Fitting a nanobody to a Clp protease N-terminal domain

The chemical problem at this site is its mixed surface. The target, a Clp protease N-terminal domain-containing protein from Alphaproteobacteria, presents helices carrying acidic, basic and hydrophobic side chains beside a loop with exposed backbone. A binder has to cover the greasy parts without stripping water from polar groups it cannot partner.

Target sequence: MFGRLKQNFKDMGTIKTLCEAAERIANEAQQKVPGAEHFVLAALELPDGSAMRVFRKLGISREAFAEALREQHRADLRRAGVSEAVIAGSERGVPPLPRPTTLYNAAPSGESLLKGLAALRKRGVSGPLSGVHVLEVVLAMQHGPTIRAFGQLGRDPASVMAATESEMVLAA

Starting nanobody (VHH): QLQLVESGGGLVQAGGSMRLSCAASGTIYNNIVGWHRQAPGKQRELVAKIYRSTTVYDDSVKGRFTISRDNTKNTVYLQMNSLKVEDTAVYYCAATDGATNRYAYWGQGTQVTVSS

A model of the two together, with the target as the first chain:
Amino acid sequence: MFGRLKQNFKDMGTIKTLCEAAERIANEAQQKVPGAEHFVLAALELPDGSAMRVFRKLGISREAFAEALREQHRADLRRAGVSEAVIAGSERGVPPLPRPTTLYNAAPSGESLLKGLAALRKRGVSGPLSGVHVLEVVLAMQHGPTIRAFGQLGRDPASVMAATESEMVLAA
Amino acid sequence: QLQLVESGGGLVQAGGSMRLSCAASGTIYNNIVGWHRQAPGKQRELVAKIYRSTTVYDDSVKGRFTISRDNTKNTVYLQMNSLKVEDTAVYYCAATDGATNRYAYWGQGTQVTVSS
């Protein structure tokens, strides 16, 4: 009984940490609200270390993944017709956007991720909320900048999911 | 409450094969499911575990045993090949409780006896 209550409080703390880090990361990238990709970067900062262990197994550094995300963002801007001059200007020394002082907001993919994380207890997914759960939920979306960034780095979704599941099963 | 029921045990000659089944009363897609065994006079030990499509084996059974699952039947299997007398044990299926990540749901066990 107490184990489940303690786990639920720990999970709420983890969600708060993820939201705060994802918002900071998005604002540093000149985006007002975090998408799922910013939550993945936030998961790499979690103290449980599980998302970083998955990245190590894949041979991907945080820095390489962050750069792949920036390139995917640049590609999205080009598809939307934004000029190279504007894209280049947005990358030079621009201060981070101010953080909101009130409620957390997220892009649709970030909202979907948070809903998926919140549902973990109802679905009985193993283990305390950690970085591998963020990866599992994002990979289940099967699209978006995270998937494309892994692809750019030569890792298809199946291989990333296998590394994620391996980390999950070893925890038991 | 998730319920697990093992079947498929019995007597087999050394070198033979046997398949154990673990039927679950509900979905086990999100649980880590493990086969454990307890030989007479020994402590229960993990033999193999599976999460989704990822499997892990104890060194003593690698290459001889295969854990697999059928999600449409909520069933996990243990295919045991090249059986040895040392594999004689009661085999238990167990699933983790997601909140604690500990094996909280256990079957009744099925006896496997390997004769020389």

All structures and changes in binding described here are computed predictions, and none is a measurement. Numbering runs sequentially along each chain and follows no antibody scheme. Each step makes a substitution in the binder and compares it with the baseline, the best design up to that point.

Step 1 is Arg52Lys in CDR2, where the arginine forms a salt bridge with target Glu136. With it applied, binding is predicted to be reduced. The variant has no reliable pose, so its contacts are unknown. Lysine keeps the charge, which suggests that arginine's reach or its forked guanidinium group matters too.

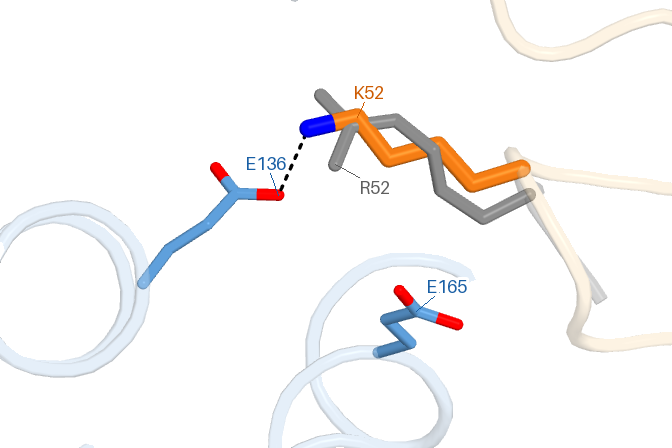
Arg52Lys beside target Glu136 and Glu165, with the old side chain gray, the new one orange and target residues blue. Here and below, any dashes link polar atoms that lie close in one sampled model; the discussion ignores those that don't recur across predictions.

Step 2, Asn101Arg, changes a CDR3 residue that rests against target Gly127 and hydrogen-bonds to the backbone of Ala171. Introducing it lowers the predicted affinity. No trustworthy binding geometry emerges, but a long, charged side chain is plausibly a poor replacement for a short amide so near the target's backbone.

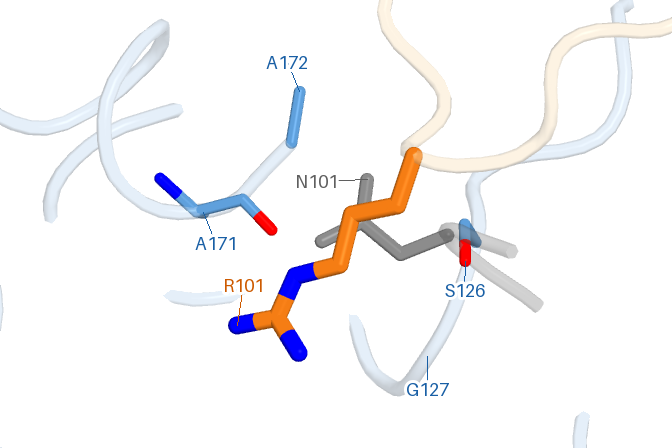
Asn101Arg with target Ser126, Gly127, Ala171 and Ala172.

Step 3 is Ala99Val, also in CDR3, where the alanine touches target Arg4. This substitution is expected to weaken the complex. The model cannot place the variant with confidence. Perhaps valine's branching next to the backbone crowds the loop while adding little reach.

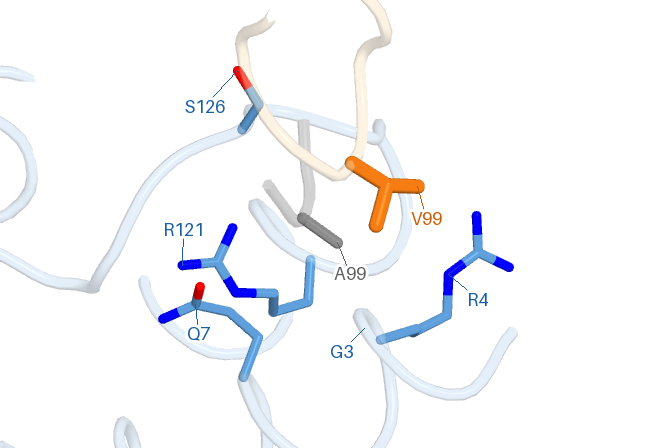
Ala99Val near target Arg4, Gln7 and Arg121.

Step 4, Ala99Tyr, replaces the same methyl group beside target Arg4. Put simply, the binder is predicted to stick more tightly, and this becomes the baseline. Tyr99 keeps the Arg4 contact and extends to target Gln7, Asn8 and Arg121, while binder Asn101 gains a hydrogen bond to the backbone of target Gly127. A flat ring with a polar tip likely suits these arginines and amides, and it spans a distance that alanine and valine cannot.

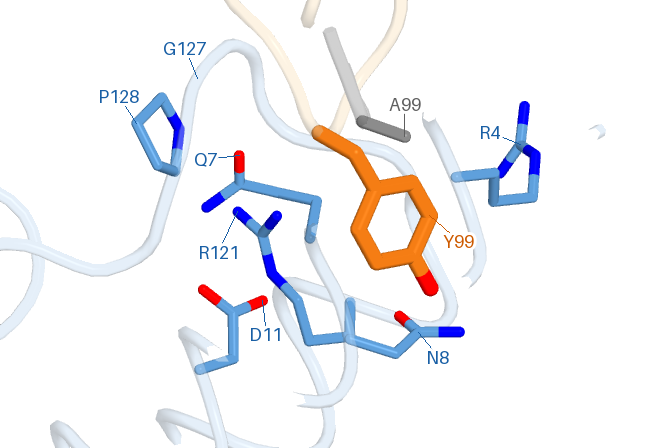
Ala99Tyr among target Arg4, Gln7, Asn8 and Arg121.

Step 5 is Arg52Ser. In this baseline the arginine pairs with target Glu136 and also lies against Glu165. The predicted outcome is a large loss, with no dependable pose. Serine offers neither charge nor length, so the salt bridge is presumably gone.

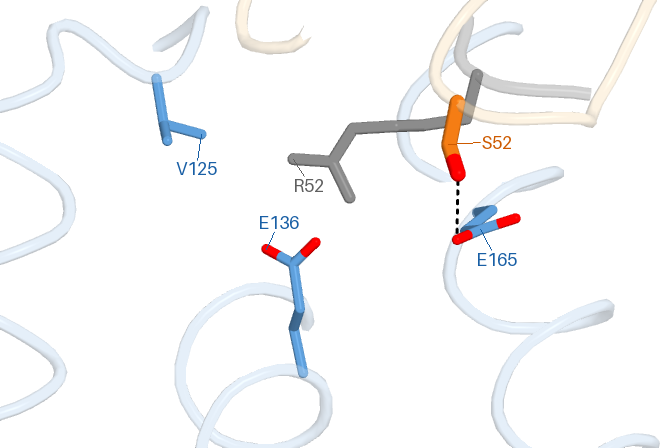
Arg52Ser with target Val125, Glu136 and Glu165.

Step 6, Tyr105Trp, alters a CDR3 residue with no consistent target contact. With it applied, modelled binding is greatly reduced, and the pose is uncertain. The contacts do not explain this result.

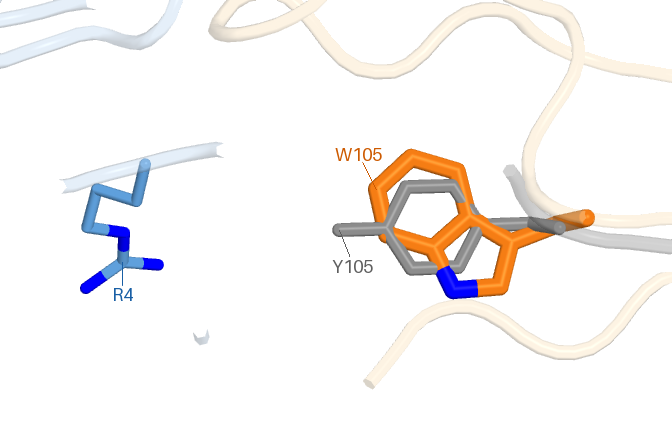
Tyr105Trp shown with target Arg4.

Step 7 is Tyr99Asn, replacing the ring that lies against target Arg4, Gln7, Asn8 and Arg121. Introducing asparagine decreases the computed affinity. Its placement is unresolved, but the result suggests that polarity alone cannot stand in for tyrosine's length and broad face.

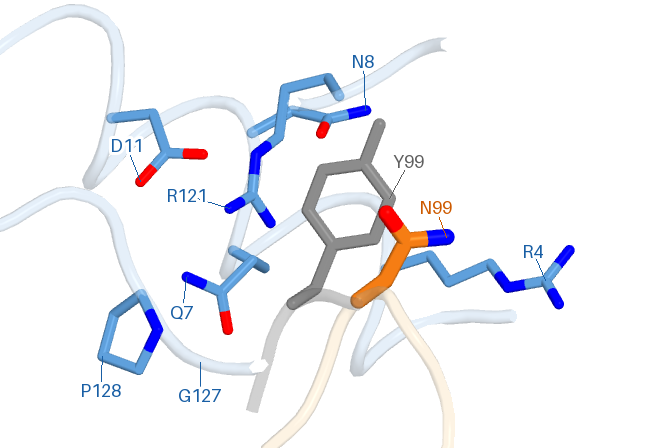
Tyr99Asn among target Arg4, Gln7, Asn8 and Arg121.

Step 8, Tyr105Glu, returns to the tyrosine that has no steady partner on the target. It is expected to weaken the complex severely, again without a reliable pose. Since both a larger aromatic and an acid fare badly, Tyr105 may help support the shape of CDR3, although no interface contact shows this.

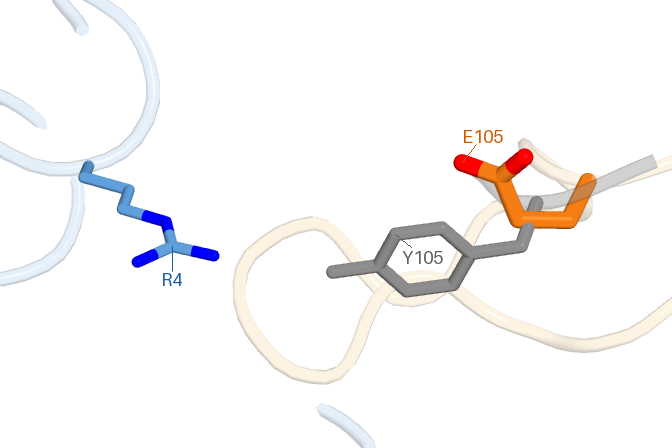
Tyr105Glu shown with target Arg4.

Step 9 is Ile32Gln in CDR1, where isoleucine touches target Ser126, Val169 and Ala172. In plain terms, the binder is predicted to stick far less tightly. There is no clear pose to inspect, but pressing an amide against valine and alanine would likely cost hydration and return little.

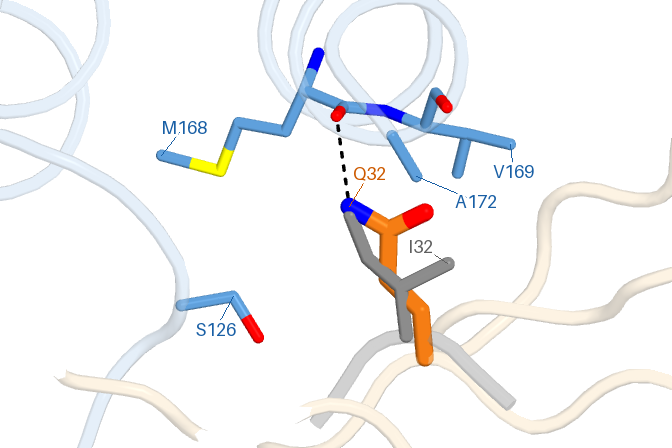
Ile32Gln with target Ser126, Met168, Val169 and Ala172.

Step 10, Tyr51Phe, removes the hydroxyl from a CDR2 ring lying on target Glu165, Met168 and Val169. Against the baseline, the predicted outcome is a gain, and Phe51 is carried forward with Tyr99. The ring keeps its neighbors and adds target Ser126. Binder Arg52 gains a salt bridge to target Glu165, and Tyr99 now touches target Gly124 and hydrogen-bonds to the backbone of Lys122.

In exchange, hydrogen bonds from binder Asn30 to the target Arg123 backbone and from binder Ser53 to target Glu165 disappear, as does the contact of binder Ile32 with target Ser126. This partly hydrophobic spot may prefer a ring with no hydroxyl to desolvate, though the surrounding adjustments could also contribute.

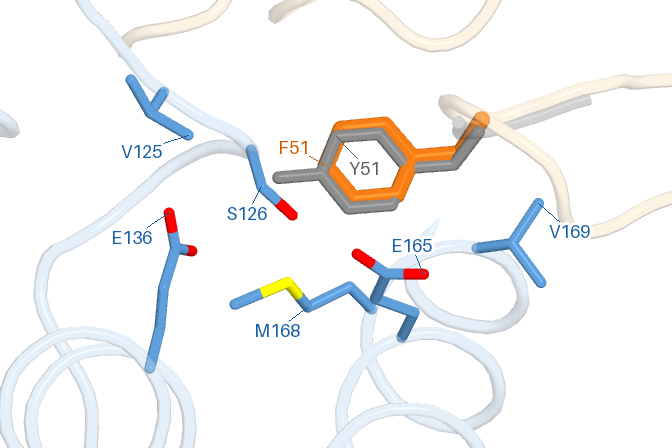
Tyr51Phe with target Ser126, Glu165, Met168 and Val169.

Step 11 is Ile32Leu, at a residue now touching target Val169 and Ala172. With leucine in place, predicted binding falls sharply and no convincing pose is found. The two side chains are equally large and similarly greasy, so this result, together with the glutamine one, points to a need for isoleucine's particular shape.

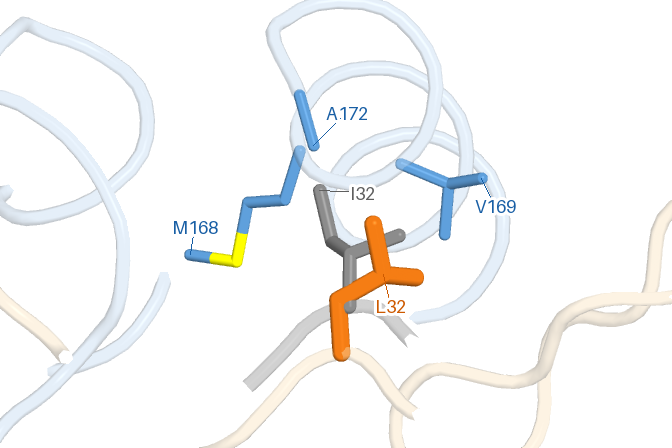
Ile32Leu beside target Met168, Val169 and Ala172.

Step 12, Gly98Leu, adds a side chain where the CDR3 backbone hydrogen-bonds to the backbone of target Gly127. Introducing it greatly decreases the predicted affinity. The resulting geometry is uncertain. Glycine probably permits a close approach or a backbone turn that leucine obstructs.

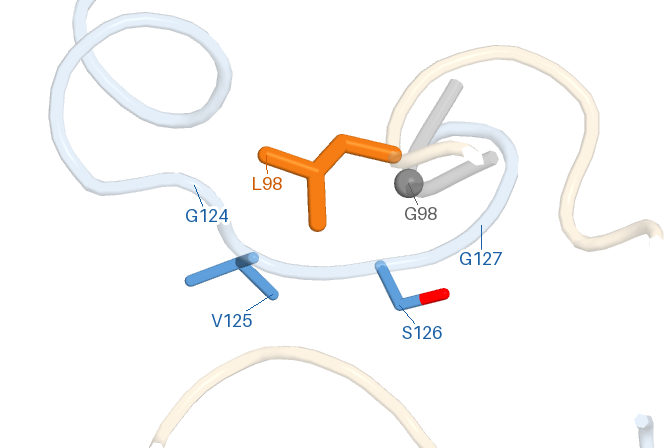
Gly98Leu beside the target loop from Gly124 to Gly127.

Step 13 is Thr54Leu in CDR2, where threonine sits against target Ser166 and Val169. It is expected to weaken the complex substantially. The variant cannot be placed reliably, and leucine's bulky branched end may fit poorly against this helix.

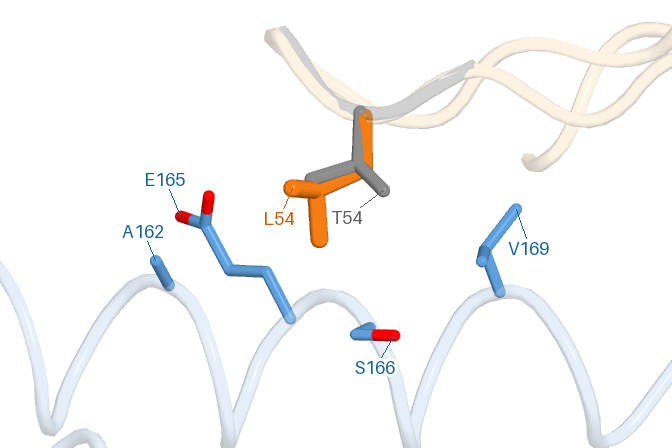
Thr54Leu laid onto the baseline pose, with target Ala162, Glu165, Ser166 and Val169.

Step 14, Thr54Ala, changes that same threonine next to target Ser166 and Val169. Put simply, the modelled binder sticks more tightly, and Ala54 joins the baseline. Its methyl group meets target Glu165 and Val169. Binder Ser53 and Thr96 hydrogen-bond to target Glu165 and Ser126 respectively, and Tyr99 regains contact with target Gln7.

Meanwhile binder Phe51 leaves target Ser126, binder Val56 leaves target Val169, and the backbone bond from Gly98 to target Gly127 is lost. A reasonable inference is that the smaller side chain lets CDR2 settle more comfortably on the helix.

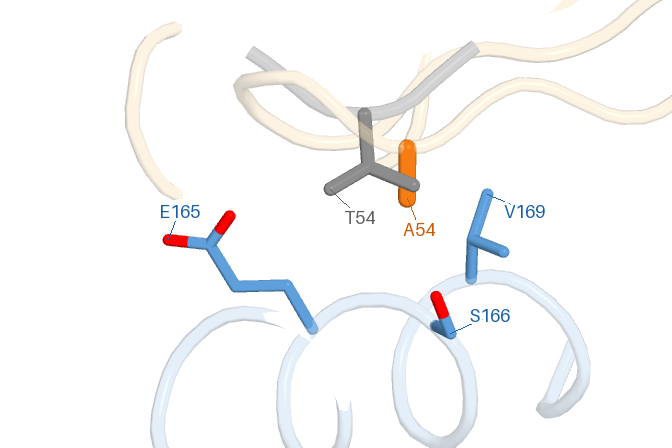
Thr54Ala with target Glu165, Ser166 and Val169.

Step 15 is Arg52Leu, with the arginine still bridging to target Glu136 and touching Glu165. Relative to the baseline, the computed outcome is a large loss, and the pose is unresolved. Leucine has nothing to offer a carboxylate. With lysine and serine also losing, the position appears to need both arginine's charge and its geometry.

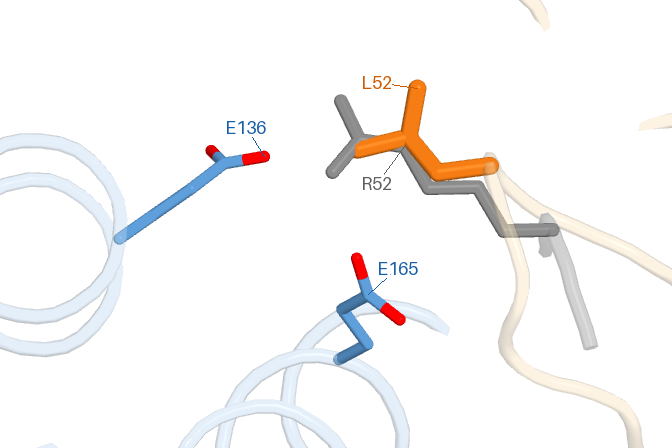
Arg52Leu beside target Glu136 and Glu165.

Step 16, Ala54Gly, removes the methyl group that touches target Glu165 and Val169. With it applied, binding is predicted to be much reduced, and no firm pose results. Smaller is evidently not always better here: glycine likely gives up the packing and makes the loop more flexible.

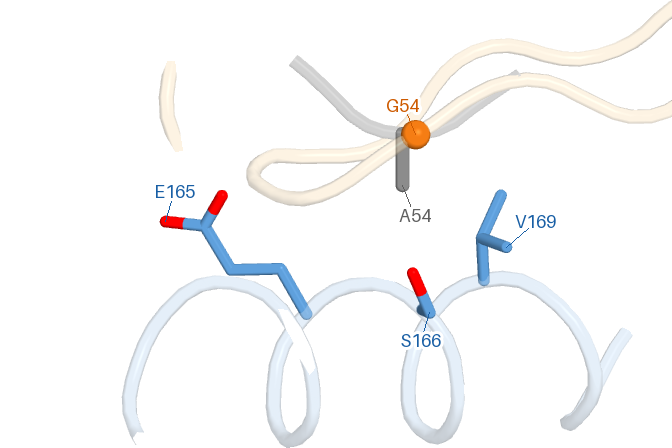
Ala54Gly laid onto the baseline pose, with target Glu165, Ser166 and Val169.

Step 17 is Asn101Phe. The asparagine now hydrogen-bonds to target Ser126 and the backbone of Gly127, and touches Ala171. Introducing phenylalanine cuts the predicted affinity steeply. The ring finds target His133, Met168 and Ala171, and the whole pose shifts. Binder Val56 reaches target Leu170, while Tyr99 touches target Leu120 and bonds through its backbone to His133. However, binder Asn30 loses target Val125, and both Asn30 and Thr96 lose their hydrogen bonds to target Ser126. The new packing apparently cannot repay the broken polar network along that loop.

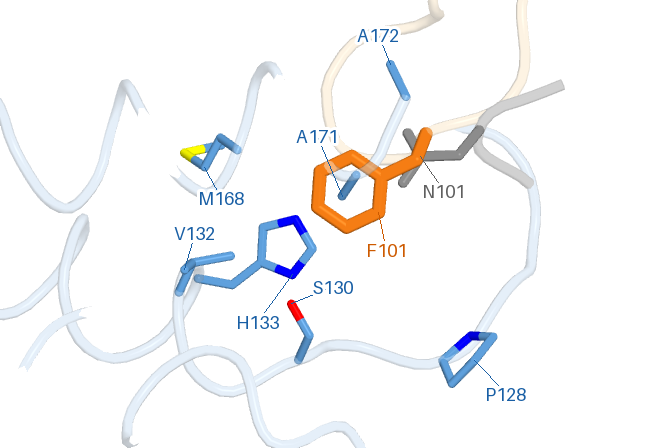
Asn101Phe near target Pro128, His133, Met168 and Ala171.

Step 18, Ala54Tyr, puts a ring in place of the methyl group against target Glu165 and Val169. It is expected to weaken the complex. Tyr54 keeps those neighbors and adds target Ala162 and Ser166. Binder Phe51 returns to target Ser126, and Gly98 and Tyr99 bond to the target backbone at Gly127 and Lys122. But the Ser53 and Thr96 hydrogen bonds that came with alanine vanish, along with Tyr99's contact with target Gln7. The ring seems to be accommodated at the price of a less favorable seating.

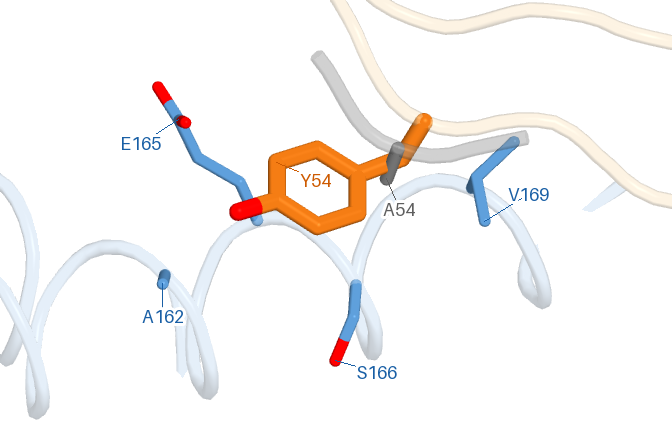
Ala54Tyr with target Ala162, Glu165, Ser166 and Val169.

The best design of the series is Tyr51Phe + Thr54Ala + Ala99Tyr. It is predicted to bind far better than the starting design, and its modelled interface carries moderate confidence.

Final sequence: QLQLVESGGGLVQAGGSMRLSCAASGTIYNNIVGWHRQAPGKQRELVAKIFRSATVYDDSVKGRFTISRDNTKNTVYLQMNSLKVEDTAVYYCAATDGYTNRYAYWGQGTQVTVSS

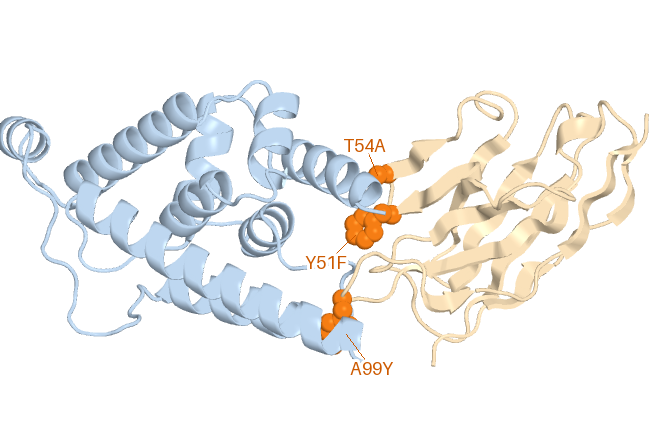
The whole final complex, with the target pale blue, the binder pale orange and the side chains changed by Tyr51Phe + Thr54Ala + Ala99Tyr as orange spheres.

Against this target, the predictions favor closely fitted nonpolar groups around target Met168 and Val169: isoleucine at binder position 32, phenylalanine at 51 and alanine at 54. Binder Lys49, which is never varied, hydrogen-bonds to the backbone of target Val169. Alongside that patch, the models favor binder Arg52 paired with target Glu136, with Ser53 bonding to target Glu165.

At the target's Ser126 and Gly127 loop they favor compact hydrogen-bonding residues, namely binder Asn101 together with the untested Asn30 and Thr96, and a glycine at position 98. Binder position 99 does best with a tyrosine reaching target Arg4, Gln7 and Arg121, and Tyr105 is worth keeping despite its lack of steady contact.

The predictions argue against even conservative swaps at 32 and 52, against bulk at 98 and 101, and against either enlarging or removing the methyl group at 54. They also caution against added packing that displaces existing hydrogen bonds to the target.